Substitutions in a nanobody modelled against exodeoxyribonuclease III

The nanobody covers an arginine-rich patch of exodeoxyribonuclease III, a DNA repair nuclease from Pseudomonadota. A short stretch of helix and several neighbouring loops make up this surface. All structures here are computed, and every effect on binding is a judgement drawn from the modelled interface, with nothing measured.

Target sequence: MRIATWNVNSLRVRHEQVLDWLETSAPDVLALQETKLTDDQFPIVDVAEAGYCAAYSGQRAYNGVALLSRRPPTEVVTDIPQFDDPQRRILAATIEGVRVVNLYVVNGSEVGSDKYEYKLHWLGRVTEYLATELRRHRYLVVLGDFNIAPTDLDVYDPELCRERILCSTPEREALRALLNVGLEDVFRRLHPEEPGFTWWDYRSAAFRRNLGLRIDLILASHALAQRATACEVDPAPRRLPRPSDHAPVWADFDLDTSG

Starting nanobody sequence: QVQLVESGGGSVQAGGSLRLSCAASGNTDDLDAMGWFRQGPGKEREGVASIRLSDDIAYYTDSVKGRFTISQDNAKNTIYLQMNSLKPEDTAMYFCAGGLAYYGDDIRPEDFDYWGRGTQVTVSS

Predicted complex (target, then binder):
Amino acid sequence: MRIATWNVNSLRVRHEQVLDWLETSAPDVLALQETKLTDDQFPIVDVAEAGYCAAYSGQRAYNGVALLSRRPPTEVVTDIPQFDDPQRRILAATIEGVRVVNLYVVNGSEVGSDKYEYKLHWLGRVTEYLATELRRHRYLVVLGDFNIAPTDLDVYDPELCRERILCSTPEREALRALLNVGLEDVFRRLHPEEPGFTWWDYRSAAFRRNLGLRIDLILASHALAQRATACEVDPAPRRLPRPSDHAPVWADFDLDTSG
Amino acid sequence: QVQLVESGGGSVQAGGSLRLSCAASGNTDDLDAMGWFRQGPGKEREGVASIRLSDDIAYYTDSVKGRFTISQDNAKNTIYLQMNSLKPEDTAMYFCAGGLAYYGDDIRPEDFDYWGRGTQVTVSS
Repeated sequence: MRIATWNVNSLRVRHEQVLDWLETSAPDVLALQETKLTDDQFPIVDVAEAGYCAAYSGQRAYNGVALLSRRPPTEVVTDIPQFDDPQRRILAATIEGVRVVNLYVVNGSEVGSDKYEYKLHWLGRVTEYLATELRRHRYLVVLGDFNIAPTDLDVYDPELCRERILCSTPEREALRALLNVGLEDVFRRLHPEEPGFTWWDYRSAAFRRNLGLRIDLILASHALAQRATACEVDPAPRRLPRPSDHAPVWADFDLDTSG
Repeated sequence: QVQLVESGGGSVQAGGSLRLSCAASGNTDDLDAMGWFRQGPGKEREGVASIRLSDDIAYYTDSVKGRFTISQDNAKNTIYLQMNSLKPEDTAMYFCAGGLAYYGDDIRPEDFDYWGRGTQVTVSS
């Protein structure tokens, strides 16, 4: 089972790139972030013609999340329970016995801002939700744009980035608390020493110079992580005209032996 | 749809200043970026300045860096170009542009989705 994540930085702009990627990579599940579409604008017909079902939760101009899957999603959730938040940043569904939680984590703007405090609070509430989901689902994947580089290995220049947004101690501690509910970083499990950058600023030729961060993650429950056979970053879309600033990340899980 | 209307063009002597405005209307929440382009006589349209609307990060072409400042007023859906120390080579039709996505410090016409009609700036020696 192949599960992928991609922050597309507007599905309106990247619509054709997404359809092309579905055709060439053929994932069983693709999680999208920053769709920047309302639900009535979602390109449901084009996705269906590509052979995918869709669940989506969008808003105008900002945010927006979707799950594209070969098989129909069930038990679809669009909000953190008892955290009435208008921002469209979470979508959870069950697909072929795997609970999939798609996250577009708050960027936070700068350390100490109101958006930064909102980021940390939001992460605390997501962590509580994931703890409840792990009690109900042996196979859980939590993926998306986490807007946090987990360690200095995940950053092109650790000294330059130290304690700045995406790399601050409070953000990394919030991510660690999230992992400690019972999740493993699949990429880092399979690649203990590879940086694996998933995001490059559009500025300063950062992609050509490989000045990146690893902020797009695939996290799995311990039972599911033991089934991971591959996890890779696909930088090819980042080379297209008008690319997203993020690359897709995919993981393969061997589920046939469990039934 | 987004509509863009420029104003503030005119004639000024070299060394003078002008301030251009661009008011956006329609589906303005769809915009990630806005910018200014210019086209001089017999030349191709070139990028001048751009701004990311979420956080005001701005970029400038080298020939205007230090002399021009792009800014925004979110409440009015308006961007500005403050042009100081104007030179005769700054003479051009200036166009406002809006983009559905932001692509950084490379200010290319093909990265913008909406265009204004332009406002003329003439700098005399």

Residues are numbered sequentially along each chain, without an antibody numbering scheme. In the starting design, the binder's CDR1 forms salt bridges from Asp30 to target Arg12 and Arg60, and from Asp32 to target Lys36. CDR2 meets target Arg203, and CDR3 spans the surface from target Arg12 to Arg242. Each variant alters the running best, initially the starting design, and is compared with it.

The first variant is p.Tyr103Arg in CDR3. The binder's tyrosine hydrogen-bonds to target Arg14 and rests against Arg14, Tyr202, Arg242 and Pro243. Under this substitution, the interface is predicted to become weaker. The variant cannot be placed reliably on the target, so its contacts are unknown. Exchanging an aromatic ring for a positive charge between target arginines probably costs packing and adds repulsion.

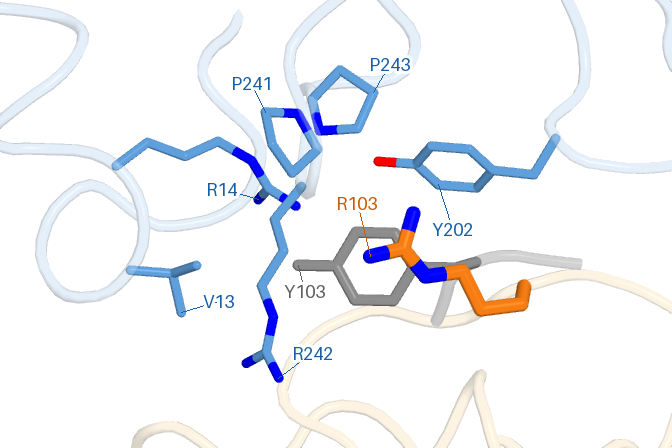
Binder p.Tyr103Arg near target Arg14, Tyr202, Arg242 and Pro243, with the old side chain in gray, the new one in orange and target residues in blue. These views use one predicted model apiece and draw its polar contacts as dashes; some don't hold up in repeat predictions, and the text doesn't count them.

The next variant pairs p.Tyr103Arg with p.Asp29His in CDR1, where the aspartate only grazes target Arg60 and Ala61. If tested, the pair is expected to come out behind the running best. The binding position is again uncertain. Since the arginine is unfavorable alone, the result says little about the histidine except that it offers no rescue.

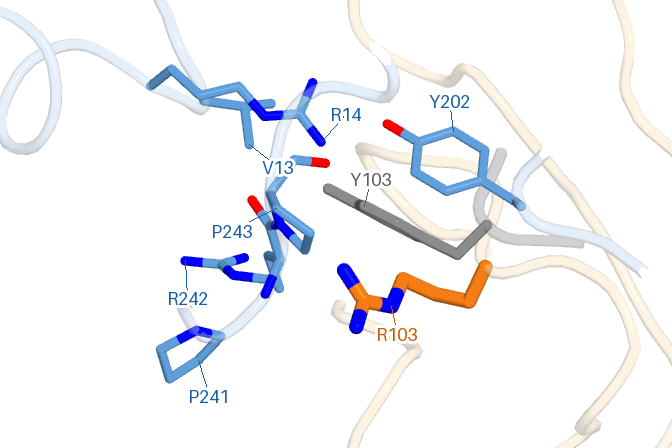
The p.Tyr103Arg site of the paired variant, with target Arg14, Tyr202, Arg242 and Pro243.

In p.Gly104Asp, an acid replaces a CDR3 glycine that lightly touches target Tyr202 and Arg203. The modelling suggests that this leaves affinity lower, and it yields no dependable arrangement of the complex. An aspartate might seem well matched to the nearby arginine, but the position may lack room for a side chain or need a backbone shape that glycine adopts most easily.

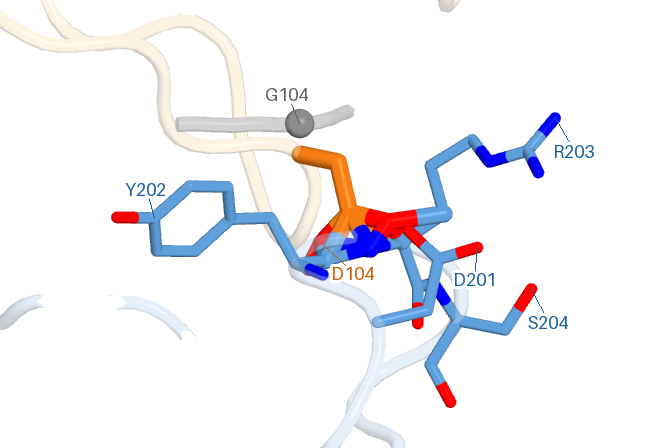
Binder p.Gly104Asp beside target Asp201, Tyr202, Arg203 and Ser204.

The adjacent CDR3 residue changes in p.Asp105Val. The aspartate lies against target Arg203 and hydrogen-bonds to the backbone of target Ser204. With valine in place, predicted binding falls, and the nanobody has no well-defined position. Valine's side chain can neither accept a hydrogen bond nor offset the arginine's charge, which plausibly explains the loss.

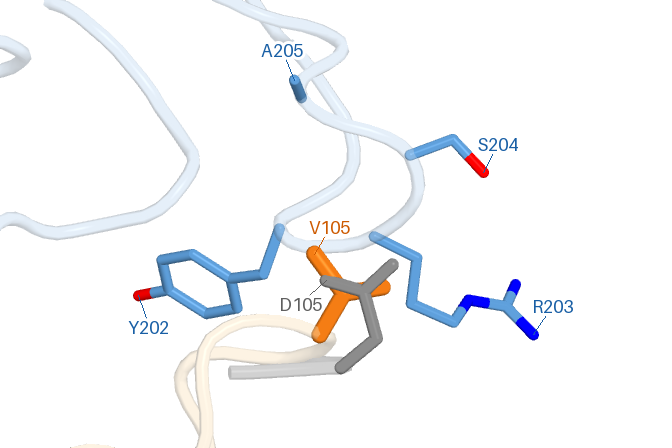
Binder p.Asp105Val beside target Tyr202, Arg203, Ser204 and Ala205.

Another variant combines p.Tyr59Ser in CDR2 with p.Asp113Glu in CDR3. The tyrosine leans on target Arg203 and hydrogen-bonds to it, while the aspartate forms a salt bridge with target Arg242. Under these substitutions, the modelled interface becomes much stronger, and both are carried into the new running best. Binder Ser59 makes no lasting contact with the target, and Glu113 retains the bridge to Arg242. The longer acid may reach its partner more comfortably, or removing the ring may relieve crowding around Arg203. The contacts do not settle this, and neither substitution can be credited alone.

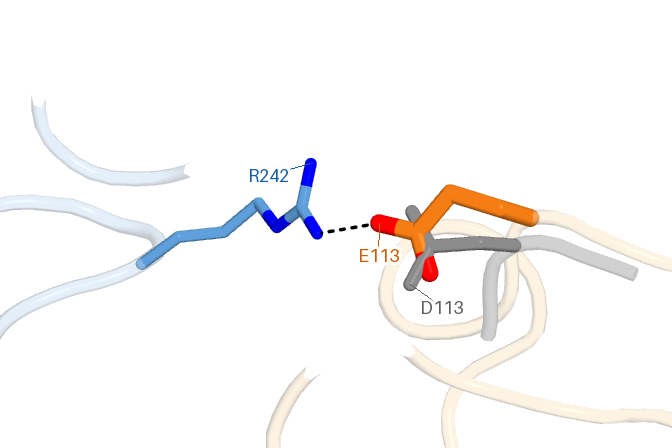
Binder p.Asp113Glu with target Arg242.

The substitution p.Glu110Val removes a CDR3 acid that has only marginal contact with target Arg242. In a test, it would be expected to finish behind the running best. The valine remains just as peripheral, and binder Asp111 gains a salt bridge with Arg242, so the contacts do not explain the decline. One possibility is that the glutamate's charge helps from a distance on this basic surface.

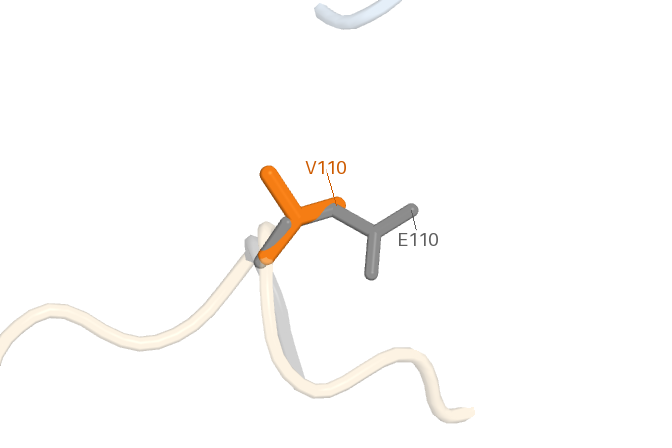
Binder p.Glu110Val, with no target residue close enough to be drawn.

Next, p.Asp111Glu lengthens the neighbouring CDR3 acid, which also just brushes target Arg242. The prediction is that this leaves affinity far lower, with no trustworthy placement on the target. The charge is unchanged and the original contact is faint, so neither accounts for so large an effect. The shorter aspartate may help hold CDR3 in shape.

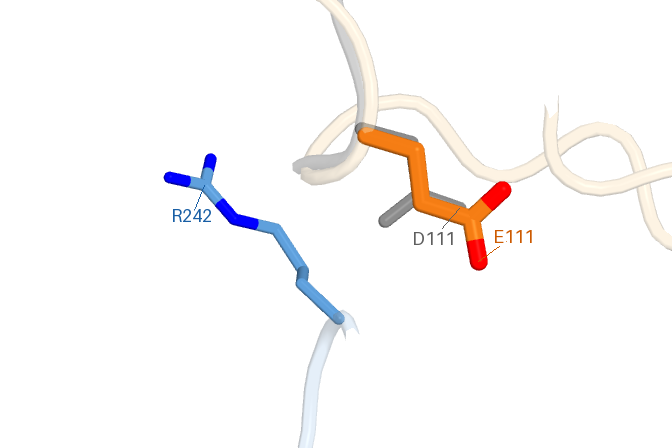
Binder p.Asp111Glu with target Arg242.

The variant carrying p.Asp105Arg and p.Glu113Gln alters two CDR3 acids. Binder Asp105 engages target Arg203 and the Ser204 backbone, and Glu113 bridges to target Arg242. With both substitutions in place, computed binding falls steeply, and the complex cannot be modelled with confidence. A positive charge beside Arg203 and a neutral amide opposite Arg242 could each do harm, but their shares cannot be separated.

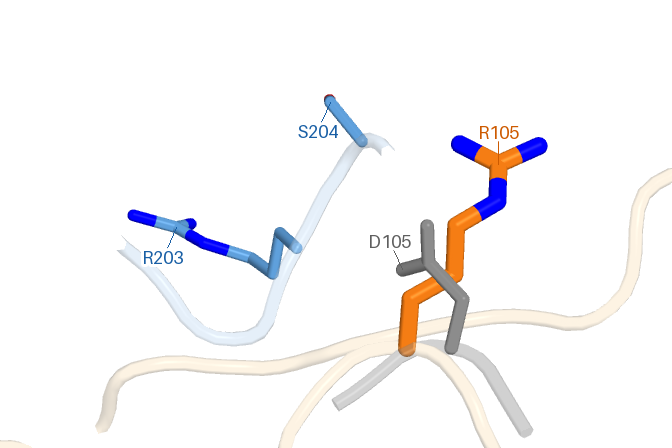
Binder p.Asp105Arg beside target Arg203 and Ser204.

In CDR1, p.Asp29Pro replaces an aspartate that now only skims target Ala61. Under this substitution, the interface is predicted to become neither appreciably stronger nor weaker, and the running best keeps its aspartate. The proline makes light contact with target Arg60 and Ala61. This position apparently lies at the rim, where losing a charge and stiffening the backbone matter little.

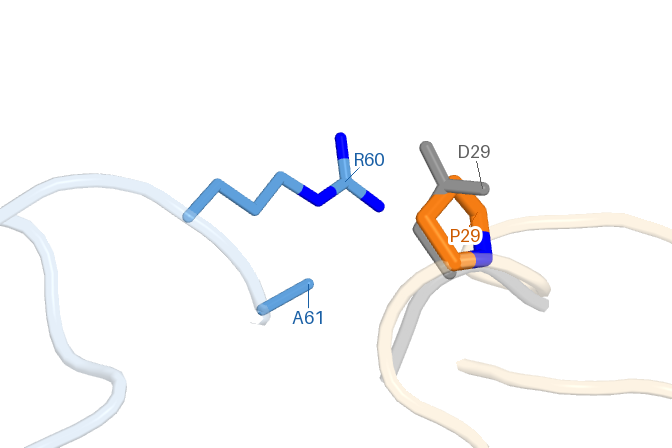
Binder p.Asp29Pro near target Arg60 and Ala61.

The substitution p.Leu100Ala shortens a CDR3 side chain that sits against Val13 in the target's helix. If tested, it is expected to come out far behind the running best. The alanine makes only glancing contact with target Ser10, Arg12 and Val13. CDR1 contacts also change: binder Asp29 takes over the salt bridge to target Arg60 from Asp30, which now presses against Arg12. A methyl group is probably too small to cover the hydrophobic valine, and the rearranged contacts do not appear to compensate.

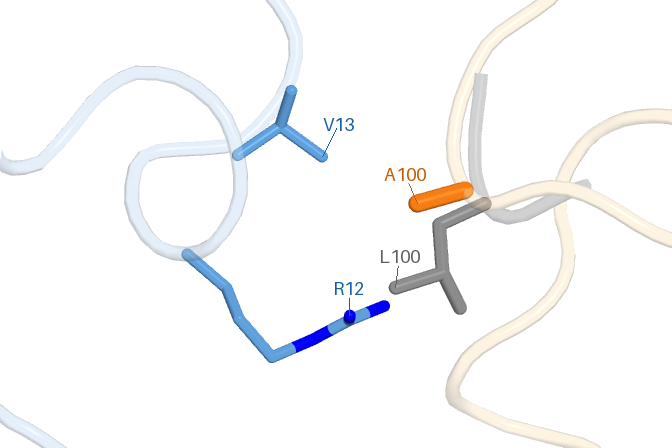
Binder p.Leu100Ala beside target Arg12 and Val13.

In p.Arg108Pro, the residue replaced is a CDR3 arginine that hydrogen-bonds to the backbone of target Pro241. On the computed evidence, this leaves affinity much lower, and the nanobody's position becomes uncertain. Proline has no hydrogen-bond donor and restricts the backbone, so the loss may reflect the missing bond, a distorted loop or both.

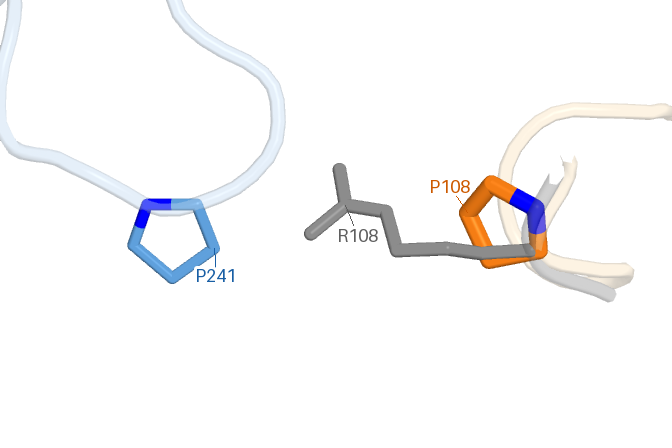
Binder p.Arg108Pro with target Pro241.

The substitution p.Ser59Asp revisits CDR2, where the serine has no persistent target contact. With aspartate in place, predicted binding rises, and this variant becomes the running best. Binder Asp59 forms a salt bridge with target Arg203, and binder Tyr102 gains a hydrogen bond to the same arginine. A close approach of like charges between binder Arg52 and target Arg203 also disappears. The acid probably holds Arg203 in a more favorable position while balancing the local positive charge.

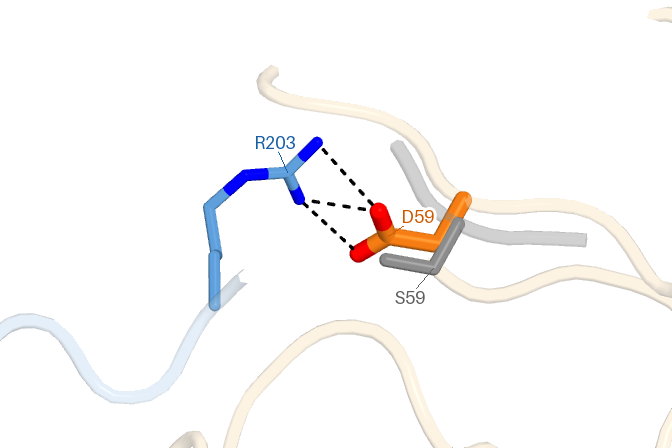
Binder p.Ser59Asp with target Arg203.

A further variant combines p.Gly104Leu and p.Asp111Gly in CDR3. The glycine lightly touches target Tyr202 and Arg203, and the aspartate lightly touches target Arg242. Under this pair, the interface is predicted to become far weaker, and no reliable complex emerges. Leucine may crowd the target loop, and glycine at position 111 may loosen CDR3. Both positions have already proved sensitive in the models, so either could be responsible.

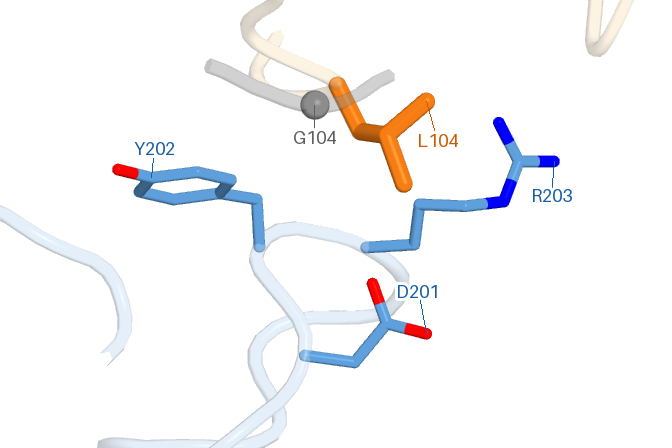
Binder p.Gly104Leu near target Asp201, Tyr202 and Arg203, with the variant laid onto the earlier design's pose.

The variant with p.Tyr103Asn and p.Arg108Tyr also changes CDR3 twice. Binder Tyr103 hydrogen-bonds to target Arg14 and nestles among Arg14, Tyr202, Arg242 and Pro243, while binder Arg108 bonds to the Pro241 backbone. If tested, the pair is predicted to trail the running best by a wide margin. Its placement is too doubtful to assign contacts. Asparagine probably cannot fill the ring's space, and tyrosine may not reproduce the arginine's bond, though the variant isolates neither effect.

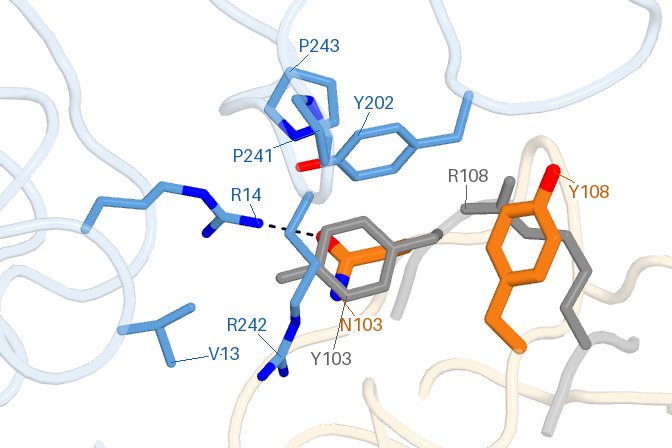
Binder p.Tyr103Asn and p.Arg108Tyr, with target Arg14, Tyr202, Pro241, Arg242 and Pro243.

In p.Asp59Ala, a methyl side chain replaces the CDR2 acid that bridges to target Arg203. It would seem from the model that this leaves affinity lower. The alanine makes no sustained target contact, binder Tyr102 loses its hydrogen bond to Arg203, and binder Arg52 again lies close to that arginine. This reversal of the changes seen with p.Ser59Asp suggests that the carboxylate, more than small size, gives aspartate its advantage.

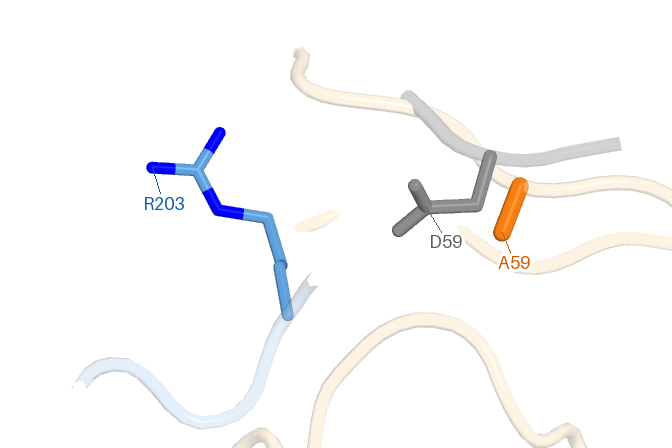
Binder p.Asp59Ala with target Arg203.

The substitution p.Asp105Glu extends the CDR3 acid that rests on target Arg203 and bonds to the backbone of target Ser204. With glutamate in place, modelled binding rises, and the substitution joins the running best. Glu105 keeps both interactions, and binder Leu100 now lies against target Arg12 as well as Val13. The extra methylene may let CDR3 settle more closely while preserving the charge and hydrogen-bond acceptor that valine and arginine lack.

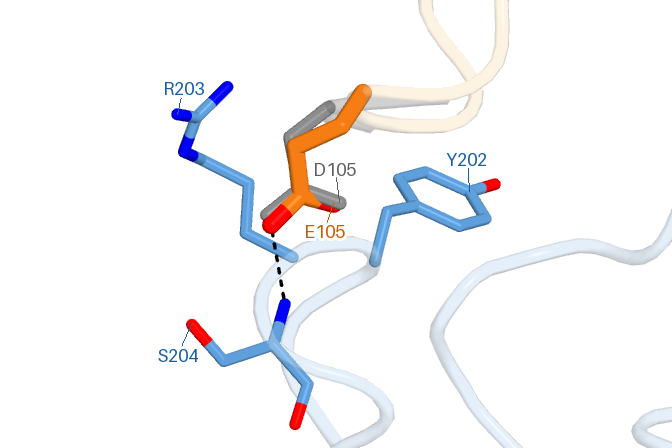
Binder p.Asp105Glu beside target Tyr202, Arg203 and Ser204.

In p.Gly104Ser, a small polar side chain is added at the CDR3 glycine that grazes target Tyr202 and Arg203. Under this substitution, the computed interface becomes much weaker, and the binding position is unresolved. Together with the aspartate and leucine variants, this points to a need for glycine itself, whether for its small size or its backbone freedom.

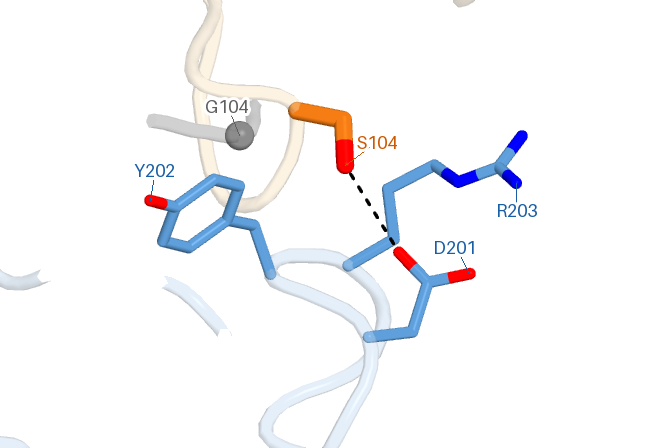
Binder p.Gly104Ser beside target Asp201, Tyr202 and Arg203.

The best design overall carries p.Tyr59Asp, p.Asp105Glu and p.Asp113Glu relative to the start. It is predicted to bind far better than the starting nanobody, and its interface is modelled with confidence.

Final nanobody sequence: QVQLVESGGGSVQAGGSLRLSCAASGNTDDLDAMGWFRQGPGKEREGVASIRLSDDIADYTDSVKGRFTISQDNAKNTIYLQMNSLKPEDTAMYFCAGGLAYYGEDIRPEDFEYWGRGTQVTVSS

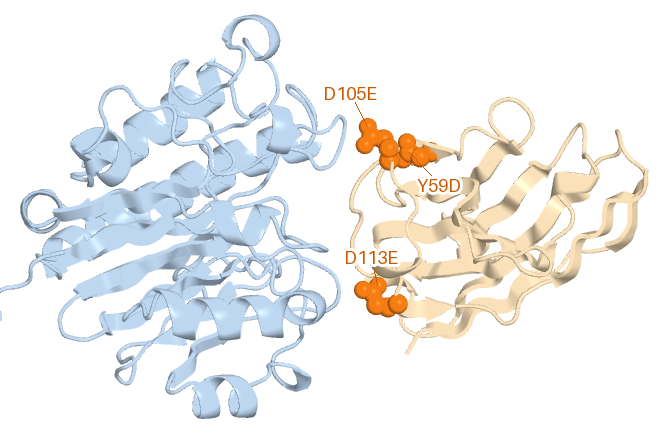
The whole final complex, with the target in pale blue, the binder in pale orange and the side chains that differ from the start as orange spheres.

For this target, the predictions favor a binder that sets acids against the basic residues. Target Arg203 is best served by binder Asp59 and Glu105, supported by Ile57 and Tyr102. Binder Glu113 pairs with target Arg242, although its advantage over aspartate is never isolated. Binder Asp30 and Asp32 bridge to target Arg12, Arg60 and Lys36, but are never varied. Alongside these charges, the models favor a sizeable hydrophobic side chain at binder position 100 to cover target Val13, tyrosine at 103 between target Arg14 and Pro243, and arginine at 108 to reach the target's Pro241 backbone.

The predictions argue against any side chain at binder position 104, a positive charge at 103, proline at 108, and loss of the acid at 59, 105 or 110. Position 29 accepts proline, but light contact does not generally mean freedom to substitute. Even the length of an acid matters, with glutamate favored at position 105 and aspartate at 111.